# Antibody Fv design review: peptidyl-prolyl cis-trans isomerase C

The target was peptidyl-prolyl cis-trans isomerase C.

Target sequence: MSTIAASHILVEQKFEAEDLLKKLGEGESFADLAKKFSKCPSGQNGGQLGEFGKGQMVLPFEQAAFGLDVDQVSEPVQTQFGYHLILRTK

Starting Fv, with the heavy chain (HC) and light chain (LC) each numbered sequentially: VH: QVQLVQSGAEVKKPGASVKVSCKASGYTFTDDYIHWVRQAPGQGLEWMGYIFPGNGDTNYHQNFKDRVTMTRDTSISTAYMELSRLRSDDTAVYYCARDKKSSEEGGRLSPWGQGTTVTVSS VL: DIVMSQSPSSLSASVGDRVTITCKSSQSLYDPLEEKESLAWYQQKPGKSPKLLIYWASKLHSGVPDRFSGSGSGTDFTLTISSLQPEDFATYYCQQFLGYWTFGQGTKLEIK

In silico complex, binder last:
């Protein structure tokens, strides 16, 4: 089974994720925004998750991440933890 | 203080449908998930699915997806689970349970409703 | 689905005993997003709804006595009751919440 690599940012509210998407469109760094705003431990490392296959992430996150092209950032993805932005890196 | 109160016991014939309600209080109903779990007599717990009342999104276990419908009415803070084409092996206690959406607490089920006994017999 | 297998299915013990219940999953429950194990333990007494005891494998839910503890990682998890009290005789369920929410078949703890 194939694997992908991704980074992510977790925020509590959908509007926070939408605000971050706007900042990304204005040229701000995904890694810097993750360090500044993400509620997940990976935020301290720019949101990096490394490589993962199917069955290793909560389902809504998996479905969104595997649907991305490399270098694409997702729309806000809701999980039981809040709202994620996902950047596929491989 | 967070509380889930379910509708009363139901007796149904095979082929009928049942709709169980779950009224939430003590928190913002649209912020968190409601899960449905059932327990057949003398058996363990079986997850059926969840709904997110804030937008109505659902996720159903494969075993139920063709027979279950989960809905909500946000004006009265109430979630519903409807199970159609009932069979005798659907006899169970049906529970709703809250899953607080948060990075610290997400995925766990607390509190649970008191349960609704559904009996399917001819 | 992730299959959850509990052991033993039942056991008898006396007040004051130390009890361990094990739970094995068919795949790792590590959640890379939270960097935690996506496993919870529940207690259920006859005629009552389940009550959350432990989440993230080892974190005690508010109001749960500290004689309950959880441990484990990957696919192997343990619930321990350090000194049984009369109110601890119940059925215990492990549950994963990584993808779908699947439960173990339960472990019934009876008075000896």
């Amino acid at each position: 089974m194939s694997t992908i690599a991704a980074s992510h940012i977790l925020v509590e509210q959908k509007f926070e994720a939408e605000d971050l998407l706007k900042k990304l469109g204005e040229g701000e760094s995904f890694a810097d925004l993750a360090k500044k705003f993400s509620k997940c431990p990976s935020g301290q490392n720019g949101g990096q998750l490394g490589e993962f296959g199917k069955g290793q992430m909560v389902l809504p996150f998996e479905q969104a991440a595997f649907g991305l092209d490399v270098d694409q950032v997702s729309e806000p993805v809701q999980t039981q933890f809040g709202y994620h932005l996902i950047l596929r890196t491989k | 203080q967070v509380q889930l109160v379910q509708s009363g016991a139901e007796v149904k014939k095979p082929g009928a449908s049942v709709k169980v309600s779950c009224k939430a209080s003590g928190y913002t109903f649209t912020d968190d998930y409601i899960h449905w779990v059932r327990q057949a007599p003398g058996q363990g717990l079986e997850w059926m699915g969840y709904i997110f009342p804030g937008n109505g999104d659902t996720n159903y276990h494969q075993n139920f997806k063709d027979r279950v419908t989960m809905t909500r009415d946000t004006s009265i803070s109430t979630a519903y689970m409807e199970l159609s084409r009932l069979r005798s092996d659907d006899t169970a206690v049906y529970y709703c349970a809250r899953d607080k959406k948060s990075s610290e607490e997400g995925g766990r089920l607390s509190p649970w409703g008191q349960g609704t006994t559904v009996t399917v017999s001819s | 689905d992730i299959v959850m297998s509990q052991s033993p299915s039942s056991l008898s013990a006396s007040v004051g005993d130390r009890v361990t219940i094990t739970c094995k999953s068919s795949q790792s429950l590590y959640d890379p997003l939270e960097e935690k194990e996506s496993l919870a333990w529940y207690q259920q007494k006859p005629g009552k709804s389940p009550k959350l005891l432990i989440y993230w494998a080892s974190k005690l839910h508010s109001g749960v006595p500290d004689r309950f503890s959880g441990s484990g990682s990957g696919t192997d998890f343990t619930l321990t009751i350090s000194s049984l009290q009369p109110e601890d005789f119940a059925t215990y369920y492990c549950q994963q919440f990584l993808g779908y929410w699947t439960f173990g078949q339960g472990t019934k703890l009876e008075i000896k």

All structures and binding effects described here were predicted by a model, so experiments might show something different.

## Trial 1: LC E34L

LC E34, in CDR-L1, lay against target F81, and the edit exchanged its charged side chain for leucine. The result was a far better predicted binder and became the parent sequence.

LC L34 kept the contact with target F81 and also reached target C40, while LC Y100 lost touch with target L59. A cysteine and a phenyl ring offer little to a carboxylate, so a medium-sized nonpolar side chain able to span both probably suited this patch better.

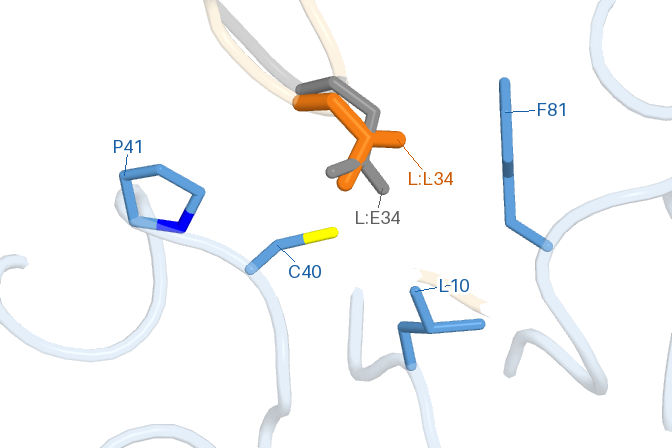
LC E34L beside target L10, C40, P41 and F81, with the old side chain in gray, the new one in orange and target residues in blue. The close-ups each come from a single predicted structure, whose polar contacts are dashed; the text goes by what most predictions agree on, which may be fewer bonds.

## Trial 2: LC F97V

Valine replaced LC F97, a CDR-L3 residue that only grazed target Q80. The calculation disfavored the edit, and the parent sequence stayed as it was.

LC V97 made only glancing contact with target V58 and Q80. Elsewhere, LC D31 came away from target F81, and LC W101 from target Q80. Since the phenylalanine had hardly met the target, its bulk may have served to support the surrounding loops.

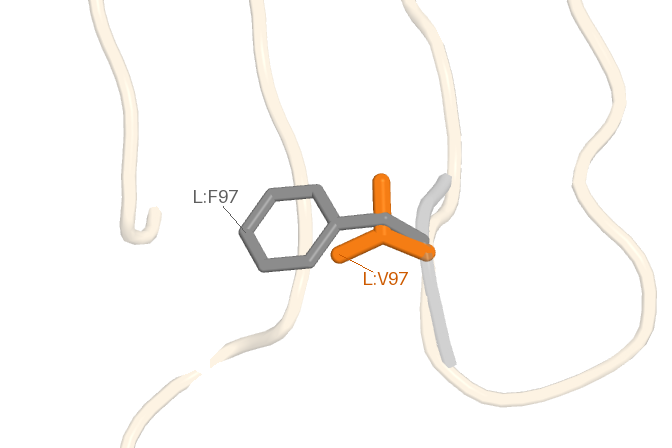
LC F97V, with no target residue near enough to be drawn.

## Trial 3: HC S102Q

HC S102, in CDR-H3, formed a backbone-to-backbone hydrogen bond with target Q80. Changing it to glutamine was predicted to be severely damaging, and the edit was dropped.

The model could not place this variant reliably on the target, so there were no new contacts to interpret. Glutamine can make the same backbone bond in principle, but two closely paired backbones may have left room for only a small side chain.

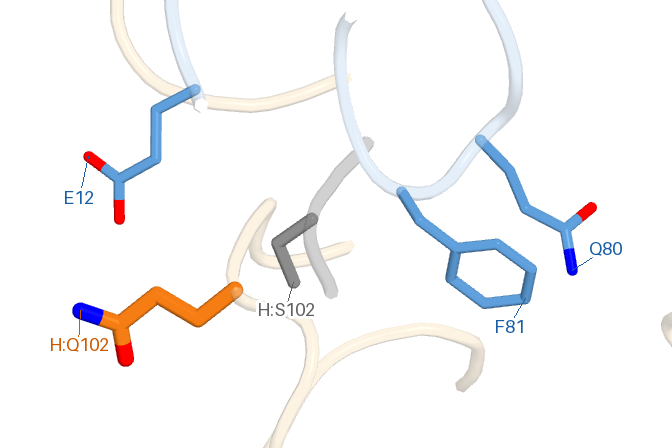
HC S102Q, shown with target E12, Q80 and F81.

## Trial 4: LC L33V

This edit shortened LC L33, which sat among target H8, L49, M57, F61 and F81, to valine. The variant was far inferior by the score and was not carried forward.

LC V33 reached only target M57 and F61. Its neighbors also lost contacts, LC L34 with target C40 and LC D31 with target F81, although LC Y100 regained target L59. Leucine's extra length was probably needed to fill this largely hydrophobic pocket and seat the rest of CDR-L1.

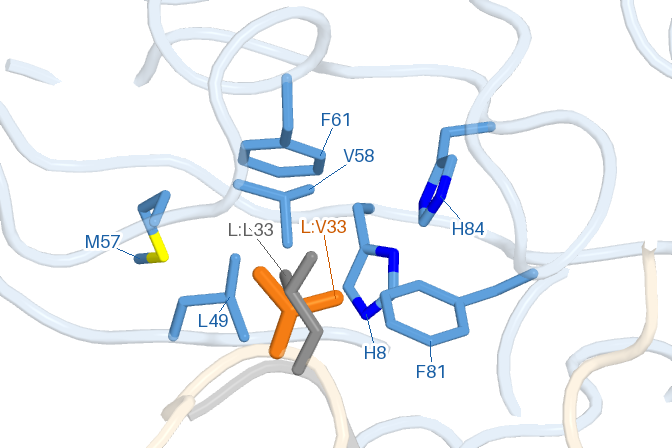
LC L33V among target H8, L49, M57, V58, F61, F81 and H84.

## Trial 5: LC L34M

Methionine took the place of LC L34, which rested on target C40 and F81. Predicted binding was essentially unchanged, and the parent sequence kept its leucine.

LC M34 touched the same target residues. Both side chains are nonpolar, similar in volume and unbranched at the beta carbon, which likely let them cover the patch in much the same way.

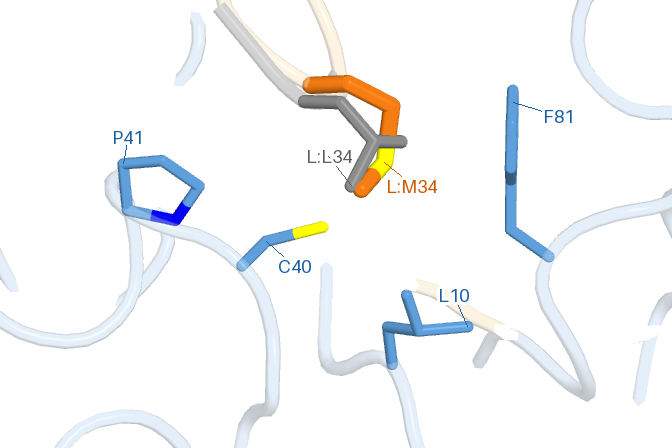
LC L34M next to target L10, C40, P41 and F81.

## Trial 6: HC Y33N

HC Y33, in CDR-H1, hydrogen-bonded to target Q78 and the backbone of target T79, and lay against target T79 and Q80. Substituting asparagine gave a much poorer predicted binder, which was set aside.

HC N33 bonded only to the backbone of target Q80, and the surrounding contacts shifted. HC Y50 gained packing and a hydrogen bond at target Q80, and HC N55 bonded to target Y83. Meanwhile HC F52 lost target Q78, and HC K101 lost target Q78 and Q80. The new polar contacts apparently could not replace a large ring that both covered this loop and bonded to it.

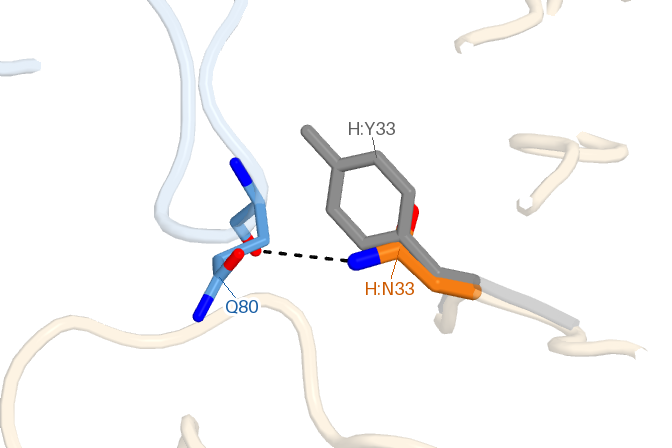
HC Y33N near target Q80, with the old binder laid onto the new pose.

## Trial 7: LC L34I

LC L34, in contact with target C40 and F81, was changed to its isomer isoleucine. The calculation strongly disfavored this edit, so leucine remained.

LC I34 touched target F81 but no longer C40, and LC D31 lost its contact with target F81. With size and hydrophobicity nearly constant, shape was the likely cause. Isoleucine branches right beside the backbone, which may have crowded the loop and kept the side chain from reaching across the patch.

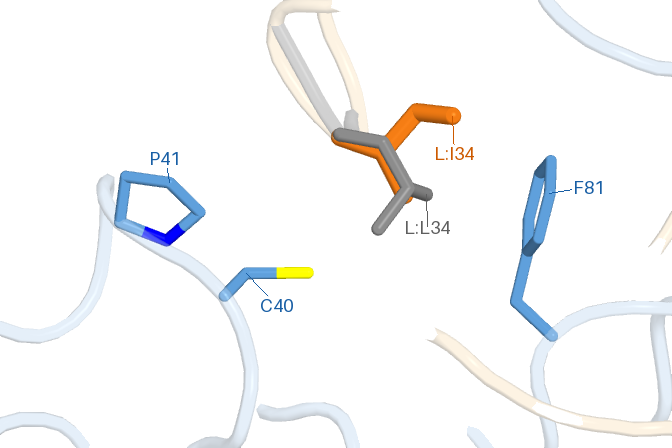
LC L34I, shown with target C40, P41 and F81.

## Trial 8: HC G107N

HC G107, in CDR-H3, scarcely met target Q80, and the edit gave it an asparagine side chain. This was predicted to diminish binding and was not kept.

HC N107 hydrogen-bonded to target Q80 and pressed against target Q80 and F81, while LC W101 lost its contact with target Q80. The added contacts did not explain the decline. Possibly the loop depended on glycine's conformational freedom, or burying an amide cost more than its bond returned.

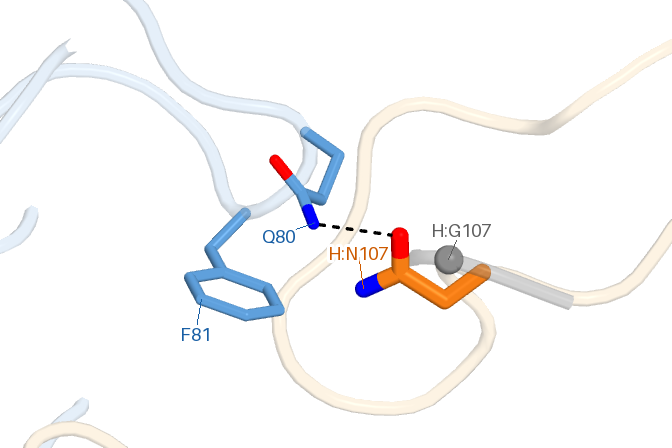
HC G107N beside target Q80 and F81.

## Trial 9: HC Y33H

Histidine replaced HC Y33, the tyrosine that covered target T79 and Q80 and bonded to target Q78 and the T79 backbone. The variant was inferior by the score, and the parent sequence was retained.

HC H33 leaned on target Q78 without either hydrogen bond. HC K101 gained bonds to target Q78 and Y83, and LC Y100 touched target L59. The penalty was milder than with asparagine, suggesting that a smaller ring did part of the job but lacked tyrosine's reach and hydroxyl.

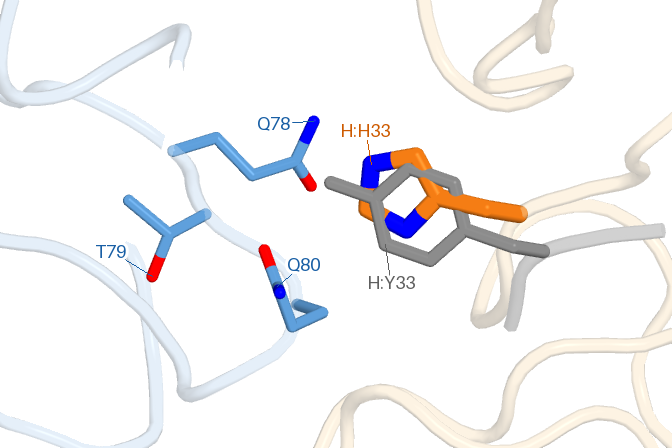
HC Y33H alongside target Q78, T79 and Q80.

## Trial 10: HC S103N

HC S103, whose backbone hydrogen-bonded to that of target F81, became asparagine. The edit was predicted to be tolerated, with no clear gain, so serine stayed.

HC N103 preserved the backbone bond and added a contact with target K39. The position probably contributed mainly through its main chain, and touching a flexible lysine seemed to add little.

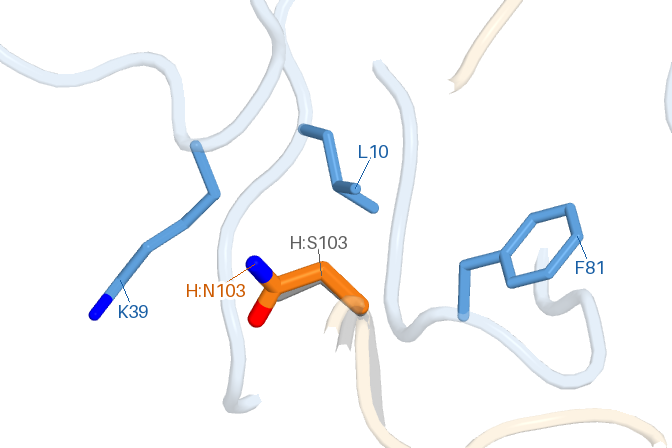
HC S103N with target L10, K39 and F81.

## Trial 11: LC L34W

The edit put tryptophan in place of LC L34, on the patch formed by target C40 and F81. It was predicted to diminish binding sharply and was discarded.

No trustworthy bound arrangement emerged, leaving the contacts unknown. The rigid indole may simply have been too large. Taken with glutamate, methionine and isoleucine, it suggested that this site selected for size and shape as well as nonpolar character.

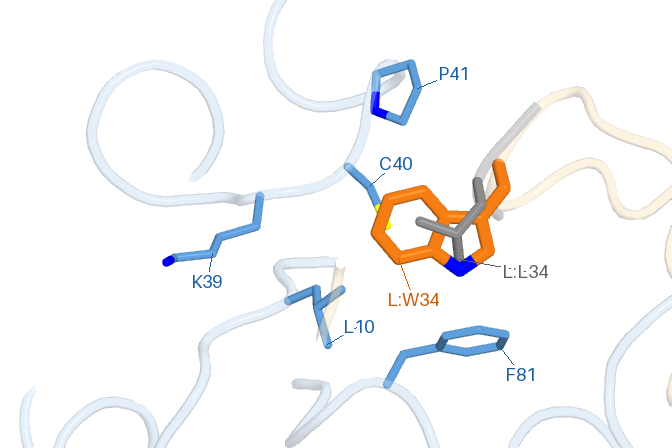
LC L34W, shown with target L10, K39, C40, P41 and F81.

## Trial 12: LC P32L

LC P32, in CDR-L1, touched only target M57 and was changed to leucine. The edit was predicted to boost binding, and the variant, now carrying LC E34L + P32L, became the parent sequence.

LC L32 spread over target L49, F52, Q56 and M57 and formed a backbone-to-backbone hydrogen bond with target Q56. LC L98 gained contact with target M57 and LC Y100 with target L59, while LC D31 eased away from target F81. The benefit probably came from covering more hydrophobic surface and from removing proline's ring, which restricts the backbone and leaves it without an amide hydrogen.

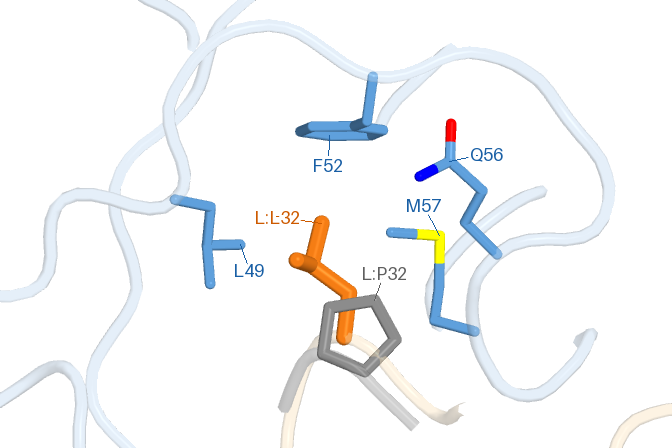
LC P32L beside target L49, F52, Q56 and M57.

## Trial 13: HC K101L

HC K101, in CDR-H3, hydrogen-bonded to the backbone of target E12 and ran along target Q78, Q80, G82 and Y83. Replacing it with leucine left the design about level by the score, and lysine was retained.

HC L101 kept only the contacts with target Q78 and G82, so the thinner interface did not account for the even result. Lysine's hydrogen bond may have been roughly offset by the cost of taking its charge out of water.

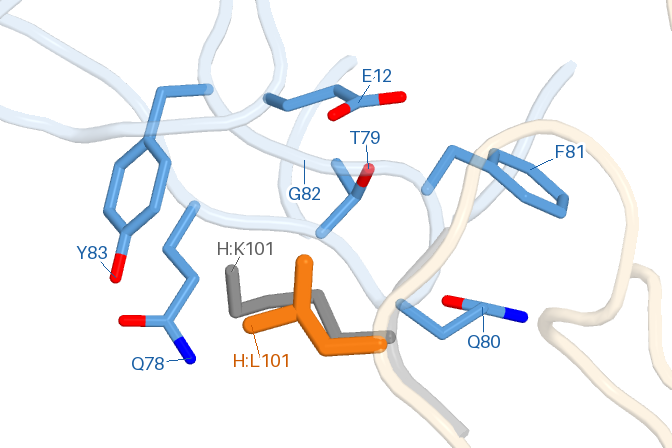
HC K101L with target E12 and the stretch from Q78 to Y83.

## Trial 14: LC D31N

LC D31 lightly brushed target Q56, M57, V58 and F81, and the edit to asparagine removed its charge with little change in shape. The variant was a poorer predicted binder and went no further.

LC N31 still skimmed target V58 and F81. The larger change was next door, where LC L32 lost target L49 and F52 and its backbone bond to target Q56. The aspartate therefore seemed to act indirectly, perhaps by holding CDR-L1 in a shape that presented the leucine.

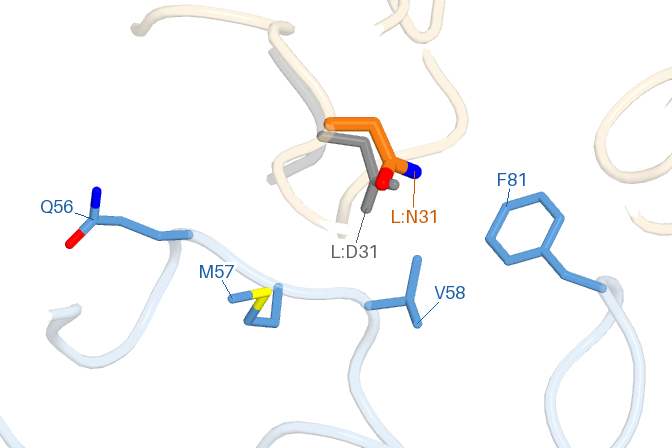
LC D31N near target Q56, M57, V58 and F81.

## Trial 15: HC D57N

HC D57, in CDR-H2, had no lasting contact with the target and was changed to asparagine. The calculation neither favored nor disfavored the edit, and the parent sequence stood.

HC N57 likewise stayed off the target. HC N55 gained a hydrogen bond to target Q78, and LC W101 lost its contact with target Q80. These shifts either canceled or mattered little, and the charge at this peripheral position appeared unimportant.

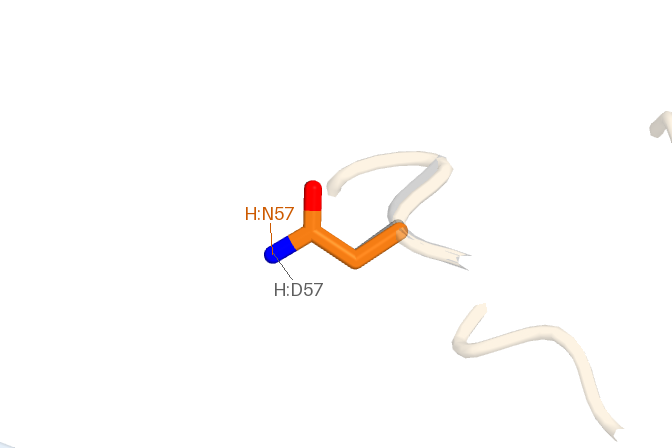
HC D57N, with no target residue close enough to appear.

## Trial 16: LC L32H

Histidine replaced LC L32, which covered target L49, F52, Q56 and M57 and bonded to the Q56 backbone. The edit was predicted to be damaging, so leucine was kept.

LC H32 held the backbone bond, stayed against target Q56 and M57, and added another hydrogen bond to Q56. However, it no longer reached target L49 or F52. This suggested that nonpolar coverage of those residues was worth more than the extra polar bond.

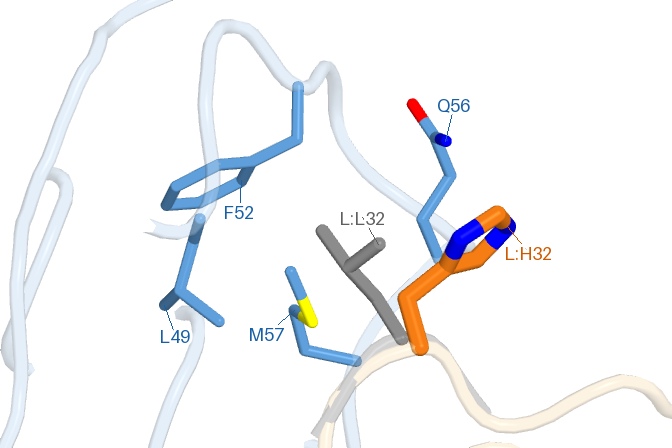
LC L32H next to target L49, F52, Q56 and M57.

## Trial 17: HC D99N

HC D99, in CDR-H3, made only marginal contact with target Q80. With asparagine there, the design was a comparable predicted binder, and the edit was not adopted.

HC N99 remained at the fringe of target Q80, so the charge seemed dispensable. LC W101 again lost its contact with target Q80 without a clear penalty, which made that loss alone an unlikely explanation for trials 2 and 8.

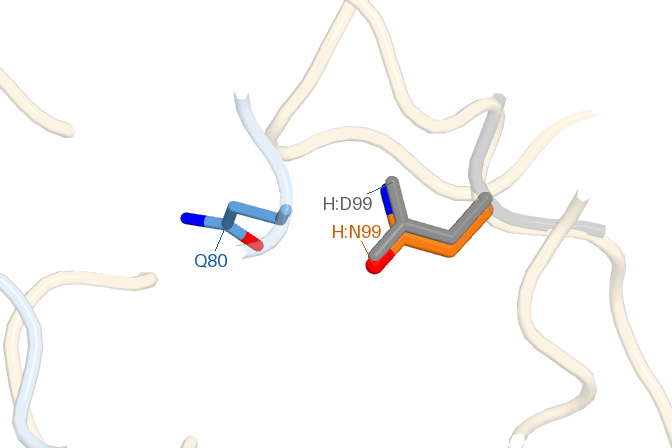
HC D99N, shown with target Q80.

## Trial 18: LC E35Y

LC E35, in CDR-L1, rested against target P41 and was changed to tyrosine. The variant was a far poorer predicted binder, and the parent sequence was left unchanged.

LC Y35 still touched target P41, and LC L98 gained target V58, but LC L32 lost target L49 and F52. Aromatic rings often stack well on proline, yet this one may have pushed CDR-L1 out of position. The same LC L32 contacts were lost in trial 14 at less cost, so they probably explained only part of the decline.

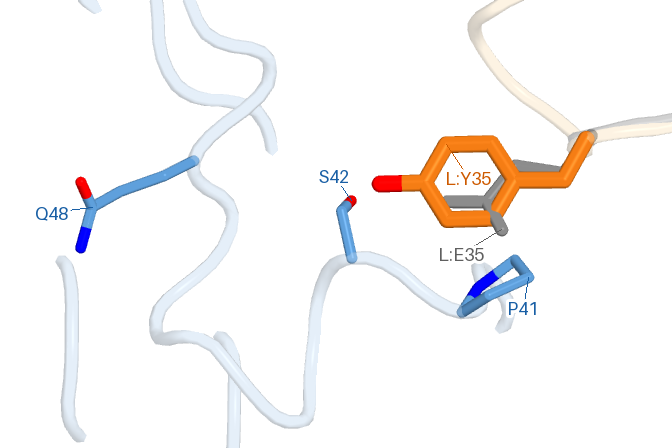
LC E35Y beside target P41, S42 and Q48.

## The final design

The best design overall carried LC P32L + E34L, with the HC unchanged. It was a far better predicted binder than the starting Fv, and its interface was modelled with confidence.

Final sequence: VH: QVQLVQSGAEVKKPGASVKVSCKASGYTFTDDYIHWVRQAPGQGLEWMGYIFPGNGDTNYHQNFKDRVTMTRDTSISTAYMELSRLRSDDTAVYYCARDKKSSEEGGRLSPWGQGTTVTVSS VL: DIVMSQSPSSLSASVGDRVTITCKSSQSLYDLLLEKESLAWYQQKPGKSPKLLIYWASKLHSGVPDRFSGSGSGTDFTLTISSLQPEDFATYYCQQFLGYWTFGQGTKLEIK

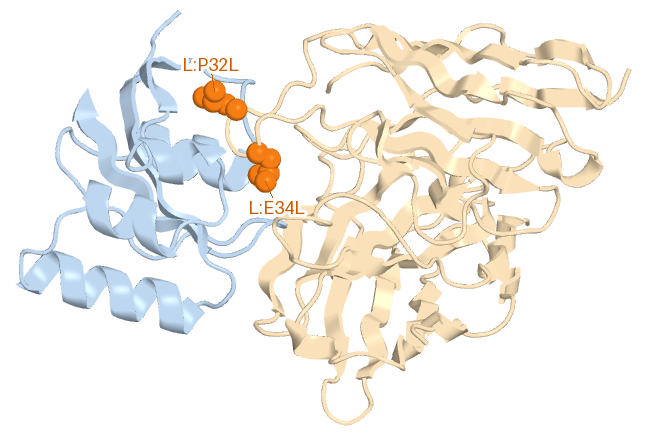
The whole final complex, with the target in pale blue, the binder in pale orange and the side chains of LC P32L + E34L as orange spheres.

## What this target wants from a binder

The predictions favored a run of medium-sized nonpolar side chains in CDR-L1. LC L32 covered target L49, F52 and M57 while its backbone bonded to target Q56. LC L33 filled the pocket at target H8, L49, M57 and F61. LC L34 spanned target C40 and F81, where methionine did about as well. On either side, LC D31 and E35 were preferred to the single replacement tried for each, possibly because they helped position this run.

On the HC side, the predictions favored tyrosine at HC 33, set against target Q78 to Q80, and backbone bonds from HC 102 and 103 to target Q80 and F81. Small residues were preferred at HC 102 and 107, whereas HC 57, 99, 101 and 103 each tolerated the one alternative tested.

The calculation disfavored beta-branched residues at LC 33 and 34, glutamate or tryptophan at LC 34, proline or histidine at LC 32, and smaller replacements for the aromatic rings at HC 33 and LC 97. Added bulk at HC 102, HC 107 and LC 35 was also predicted to be damaging. Extra hydrogen bonds alone were a poor guide, and both predicted gains came with a leucine reaching more of the target's nonpolar surface.